Researcher: The target is a pyridoxamine 5'-phosphate oxidase family protein from Luteococcus: MSTESEQKSVDEVVAMLRQQHIAMMTTIDGDAMVSRPMGVQRVDDDATIWFFAVADSDKARQIAADPRTNLAFTDGDQLSVSGTAVIVKDQSVIDELWDTRVAAWMQCESTDPKVALIRVDADSVGYWDTPHAAGTLLEVAKGVLGGHRPQAGKSGVVEV

The starting design is a 67-residue minibinder: SYKGYKNELDYLYNKEFTSHFQAMSDAGQLTADQEALLAKIRAAFENGEDPKKVFAMLGELHSSIYN

A model of the two together, with the target as the first chain:
Amino acid sequence: MSTESEQKSVDEVVAMLRQQHIAMMTTIDGDAMVSRPMGVQRVDDDATIWFFAVADSDKARQIAADPRTNLAFTDGDQLSVSGTAVIVKDQSVIDELWDTRVAAWMQCESTDPKVALIRVDADSVGYWDTPHAAGTLLEVAKGVLGGHRPQAGKSGVVEV
Amino acid sequence: SYKGYKNELDYLYNKEFTSHFQAMSDAGQLTADQEALLAKIRAAFENGEDPKKVFAMLGELHSSIYN
């Protein structure tokens, strides 16, 4: 029996994702699931999430062999993105996303053959948000004055 | 600015990755060479050195650990 909770919209979870910087990305390695931290480059309006990667890397080979992917975010708000990954080597998209941070990180030009993108197409986003300041203040006042307990942030799952 | 960083995003990226690798170091999960590189990263980050230098070293450490 699901308990009633306010379901966030896709737009709202995209806004939450856009505040995130690092995901633990899980990929499939044969019979195992393996994870590493990845820097978020861009979050699109449909919750597509982009990362730079080295084309000749374990994670790129794993994605090519089995595209199932999870992205976990645990700093502040918590989010779990379930979806599939695709390796993208389209130079126009690479150039669109390229910036000085990535150039420093990868220590190469955007045209270097080692540069690839990982595009994660989200199927669902689980979320656990942090109570916003106004709501937190009101909940504390209720707890003191009216016997109410402070209320936790909202959680749920959005299908994309 | 954040510890000499021009923008918050660069600071948060460097802070969050450095913290992740420090947690691995605390758990004994890094090789001696990886520890040495992390020490350079931490010093550069904590002293407010050029974010590009920190990004470059983070990229090297990440590749060493995860390939």

Where does it sit?

Modeller: Its helices 1 and 3 lie against target H21, I22, the strand around P37, and the helix carrying R101, A104 and W105. All structures and binding outcomes here are computed predictions, not measurements.

Researcher: In the first trial, is the binder with N7D and L9K predicted to outperform the start?

Modeller: Yes, and it becomes the working design. Binder position 7, in a loop, has no steady target contact either way. On helix 1, L9K trades packing against target H21 for a positive charge near target R101, itself positive. These contacts don't explain the gain.

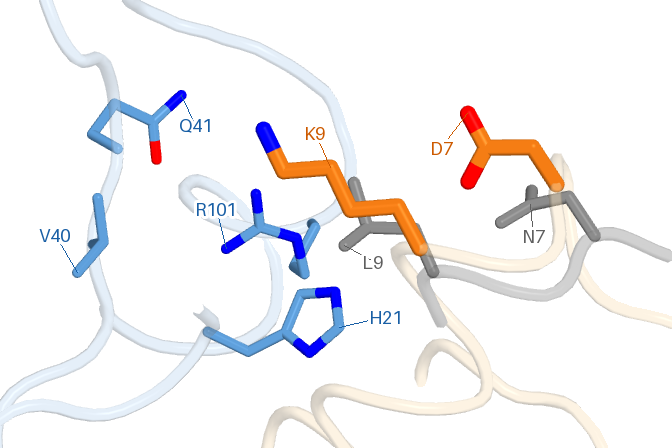
L9K and N7D are shown with old side chains gray, new ones orange, and target H21, V40, Q41 and R101 blue. Here and below, any dashes link polar atoms that lie close in one sampled model; the discussion ignores those that don't recur across predictions.

Researcher: Do F17V, A56H and E60Q weaken predicted binding?

Modeller: Yes, greatly, and the variant cannot be placed reliably. Binder F17 had rested on target I22, P37, M38, G39 and W105, while binder A56 and E60 hydrogen-bonded to target Q107. Valine may be too small for that largely nonpolar patch, but no change is isolated.

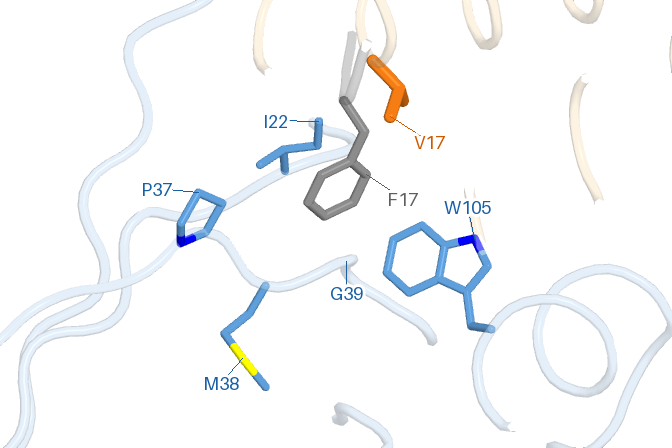
F17V is shown with target I22, P37, M38, G39 and W105.

Researcher: Are K9E and F17M a predicted improvement?

Modeller: No, a large regression. Binder E9 hydrogen-bonds to target H21, but methionine at 17 misses target M38 and G39, and binder D10 stops packing against target R101. A flexible chain may cover the strand less well than a flat ring.

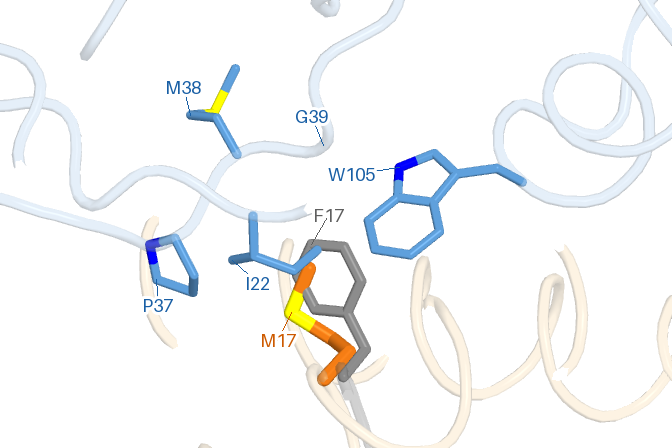
F17M is shown with target I22, P37, M38, G39 and W105.

Researcher: Suppose F17Y and H20D are present. Is modelled binding poorer?

Modeller: Yes, far poorer. Binder F17 and H20 both lay against target P37, and a hydroxyl and a carboxylate could be costly to bury there. With no dependable pose, that remains a guess.

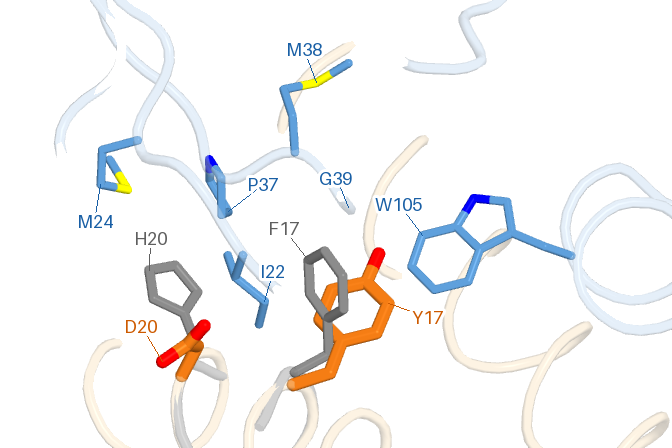
F17Y and H20D are laid onto the earlier design's pose, with target I22, M24, P37 and W105.

Researcher: Is it correct that E16L with H62Y is predicted to outperform the working design?

Modeller: Correct, and both are kept. Binder L16 retains packing against target H21 and I22, giving up a hydrogen bond but removing a negative charge near target D75. On helix 3, binder Y62 preserves the hydrogen bond to target P37's backbone and the contact with target W105, and now packs against that proline too. Less repulsion and a larger ring may both help, although binder N67 loses a backbone hydrogen bond.

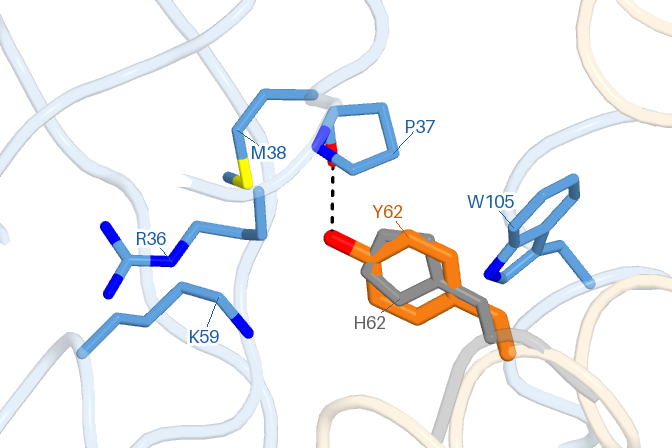
H62Y is shown with target R36, P37, M38, K59 and W105.

Researcher: Are L12V and A56Q expected to make it a weaker binder?

Modeller: Yes, weaker. Both positions keep their contacts, with valine adding target L138 and glutamine adding target A104. However, binder K9 loses a hydrogen bond to target Q41's backbone, and binder D10 its packing against target R101, which may outweigh the additions.

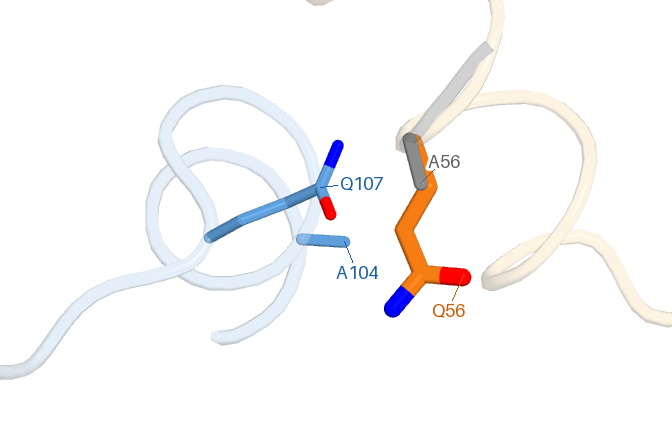
A56Q is shown with target A104 and Q107.

Researcher: Do D10M and L58S improve computed binding?

Modeller: No, they set it back. Binder M10 still touches target R101 but cannot form aspartate's salt bridge, though binder D7 picks one up. On helix 3, serine still meets target W105, with less nonpolar surface than leucine offers. Either change could be responsible.

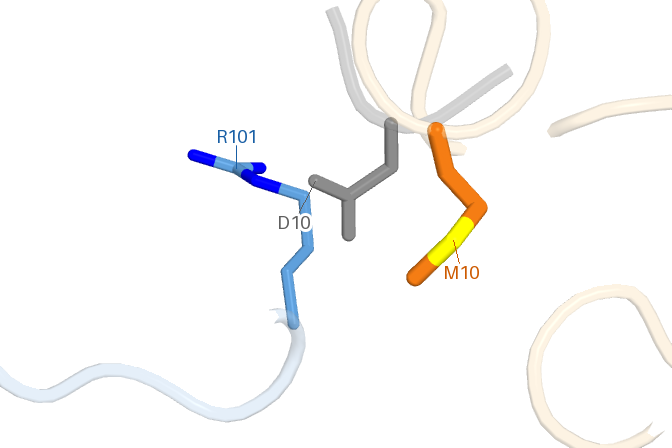
D10M is shown with target R101.

Researcher: Suppose the binder carries Y13E and F55Q. Is it predicted to be poorer?

Modeller: Yes, much poorer. Binder E13 forms a salt bridge with target R101, replacing tyrosine's packing against target G39, R101 and W105. Binder Q55 keeps target R101 and W105 but loses A104. One new charge pair apparently cannot repay the loss of two aromatic rings.

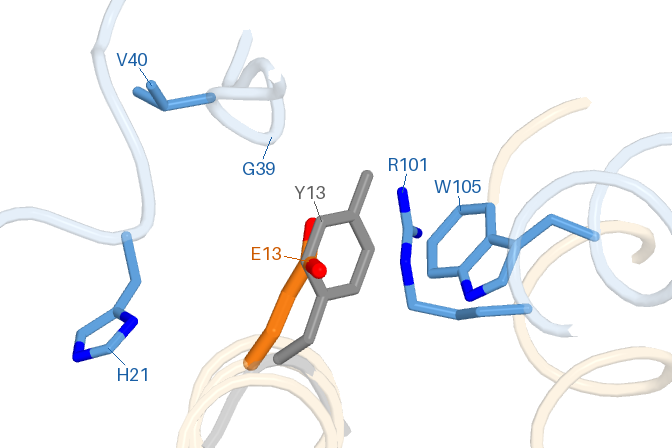
Y13E is shown with target H21, G39, V40, R101 and W105.

Researcher: Does the variant with L12R, Y13L and N14M outperform the working design in the predictions?

Modeller: It does, and all three carry forward. Binder R12 still lies against target H21 and adds a salt bridge to target D75. Binder L13 stays on target R101 and exchanges target G39 and W105 for H21, while binder position 14 has no lasting contact before or after. Elsewhere, binder D7 pairs with target R101, and binder K9 moves its hydrogen bond from target Q41's backbone to V40's. Better charge pairing may contribute, but the credit cannot be assigned.

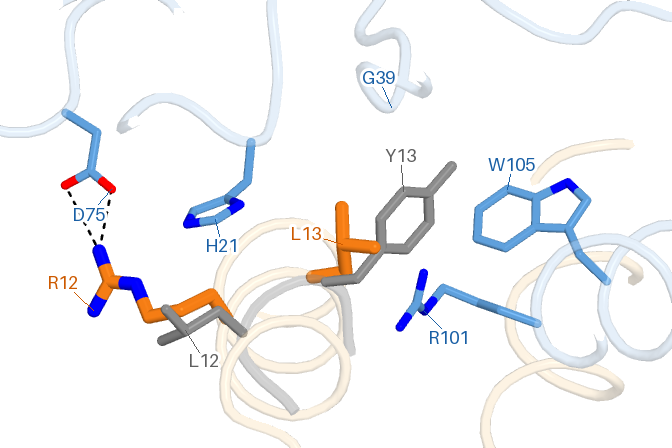
Y13L and L12R are shown with target H21, G39, D75, R101 and W105.

Researcher: Do H20M and F55W make modelled binding weaker?

Modeller: Yes, far weaker. Binder M20 stays on target P37, and binder W55 adds target A104 to its contacts with R101 and W105. But binder D7 loses its salt bridge and binder K9 its bond to target V40. Perhaps the bulkier ring unsettles the arrangement around target R101.

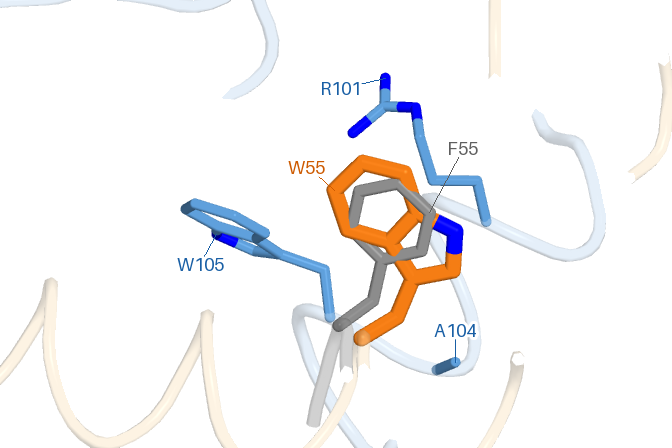
F55W is shown with target R101, A104 and W105.

Researcher: Do K52Y and L58K represent a predicted improvement?

Modeller: No, a large regression. Binder Y52 extends from target A104 to T100 and R101, while binder D7 and K9 lose contacts with that arginine. Binder K58 still meets target W105, but brings a charge where leucine was nonpolar. Crowding or the cost of burying charge could be involved.

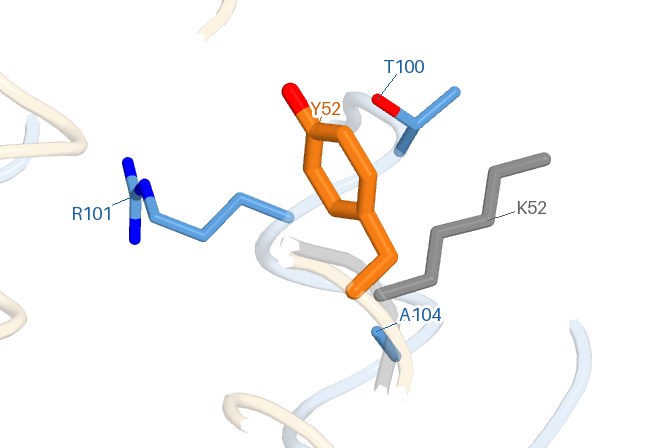
K52Y is shown with target T100, R101 and A104.

Researcher: With F17M and Y66S in place, is a poorer binder expected?

Modeller: Yes, a poorer one. Binder M17 again misses target M38 and G39. Near the end of helix 3, binder Y66 had covered target R36 and P37, whereas serine only grazes target K59. Both changes remove packing from the same strand, a plausible cause.

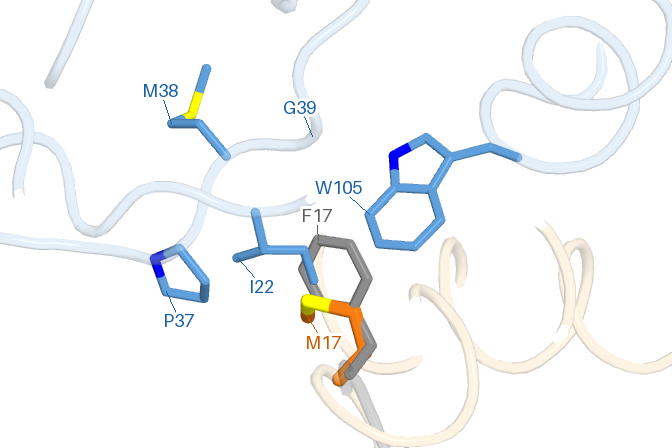
F17M is shown with target I22, P37, M38, G39 and W105.

Researcher: Is it correct that F17Y with L58F beats the working design in computed binding?

Modeller: No, it underperforms. Binder Y17 hydrogen-bonds to target G39's backbone but no longer packs against that glycine or target M38. Binder F58 meets target W105 as leucine did, and binder E60 loses its bond to target Q107. The new hydrogen bond seemingly fails to compensate.

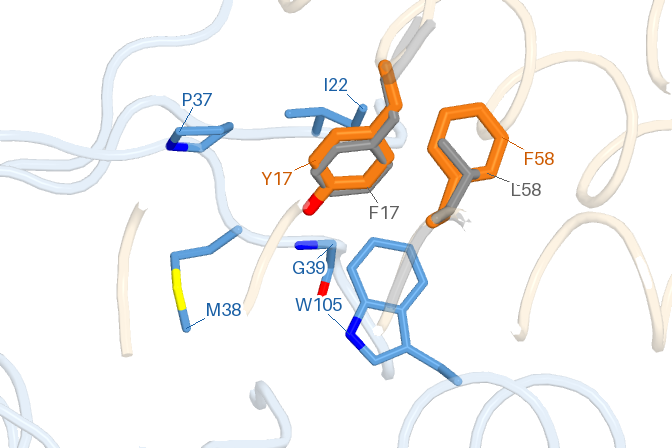
F17Y and L58F are shown with target I22, P37, M38, G39 and W105.

Researcher: Do R12G and K52R weaken it?

Modeller: No, predicted binding is about unchanged, and the working design stays. Binder G12 loses the salt bridge to target D75 and hardly reaches target H21, while binder R52 rests on target A104 as lysine did. That suggests the bridge is dispensable.

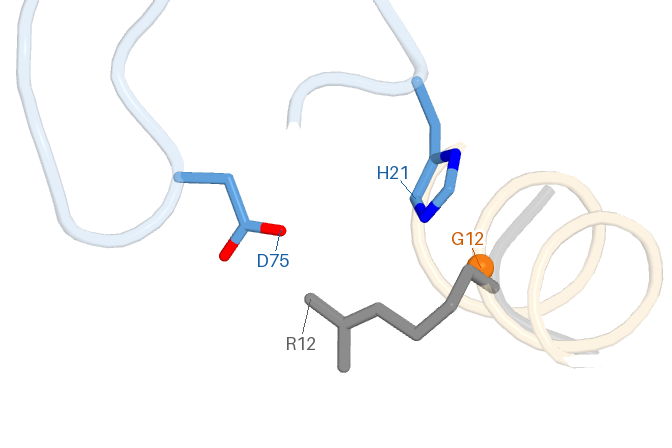
R12G is shown with target H21 and D75.

Researcher: Are F17N and L58F an improvement in modelled binding?

Modeller: No, a steep regression, with no trustworthy pose. Pairing L58F with tyrosine at binder position 17 costs less, which points to asparagine. It is probably too small and polar for the patch between target I22 and W105.

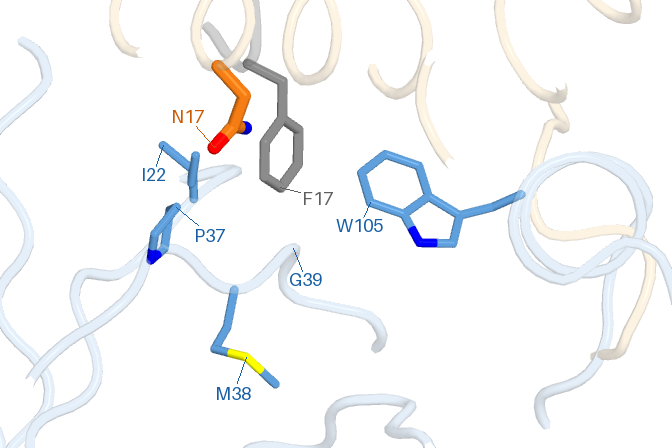
F17N is laid onto the earlier design's pose, with target I22, P37, M38, G39 and W105.

Researcher: Suppose R12F and L16A are present. Does the binder become poorer?

Modeller: No, it is predicted to be about as good, and neither change is kept. Binder F12 lies against target H21 without the salt bridge, and binder A16 still reaches target I22. Both positions appear tolerant.

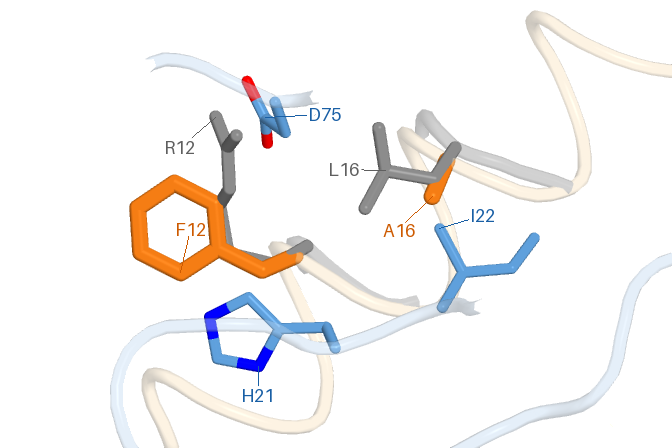
L16A and R12F are shown with target H21, I22 and D75.

Researcher: Is the variant with K9E, H20Y and G59N predicted to outperform the working design?

Modeller: No, it falls far short. Binder Y20 adds target I22 and M24, and binder N59 hydrogen-bonds to target W105, which glycine only brushed. But binder E9 lacks lysine's bond to target V40's backbone, binder F17 loses target M38, and both hydrogen bonds to target Q107 disappear. The new contacts may displace more useful ones.

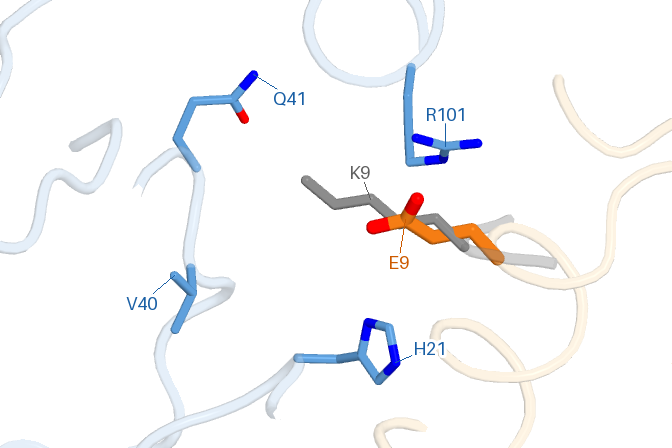
K9E is shown with target H21, V40, Q41 and R101.

Researcher: Which design is best overall?

Modeller: The one combining N7D, L9K, L12R, Y13L, N14M, E16L and H62Y. It is predicted to bind far better than the start, with a confidently modelled interface. Its sequence is: SYKGYKDEKDYRLMKLFTSHFQAMSDAGQLTADQEALLAKIRAAFENGEDPKKVFAMLGELYSSIYN

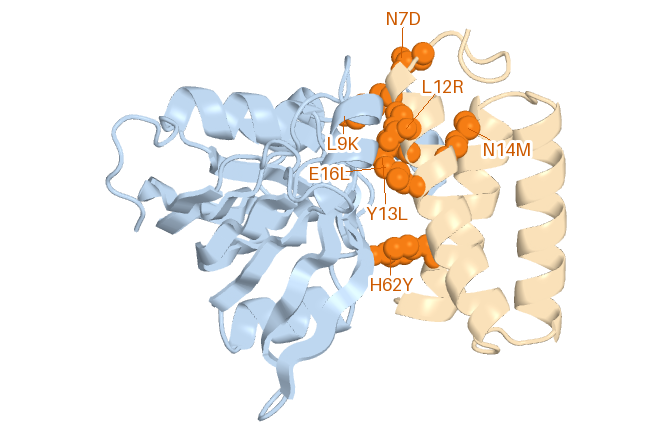
The final complex shows the target pale blue, the binder pale orange, and side chains that differ from the start as orange spheres.

Researcher: What does this target want from a binder?

Modeller: The predictions favor phenylalanine at binder position 17, spanning target I22, P37, M38, G39 and W105. Every variant replacing it fares worse, though each carries other changes. Around it, they favor nonpolar binder L13, F55 and L58 against the target helix, and the rings of binder H20, Y62 and Y66 against target P37.

At the edge, they favor acidic binder D7 and D10 beside target R101, binder K9 donating a hydrogen bond to the target backbone, and binder A56 and E60 bonding to target Q107. Binder position 16 does well uncharged, and position 12 accepts very different side chains.

They argue against glutamate at binder positions 9 and 13, polar replacements at 55 and 58, and extra bulk that gains contacts at the expense of existing ones, although these lessons all come from combined changes.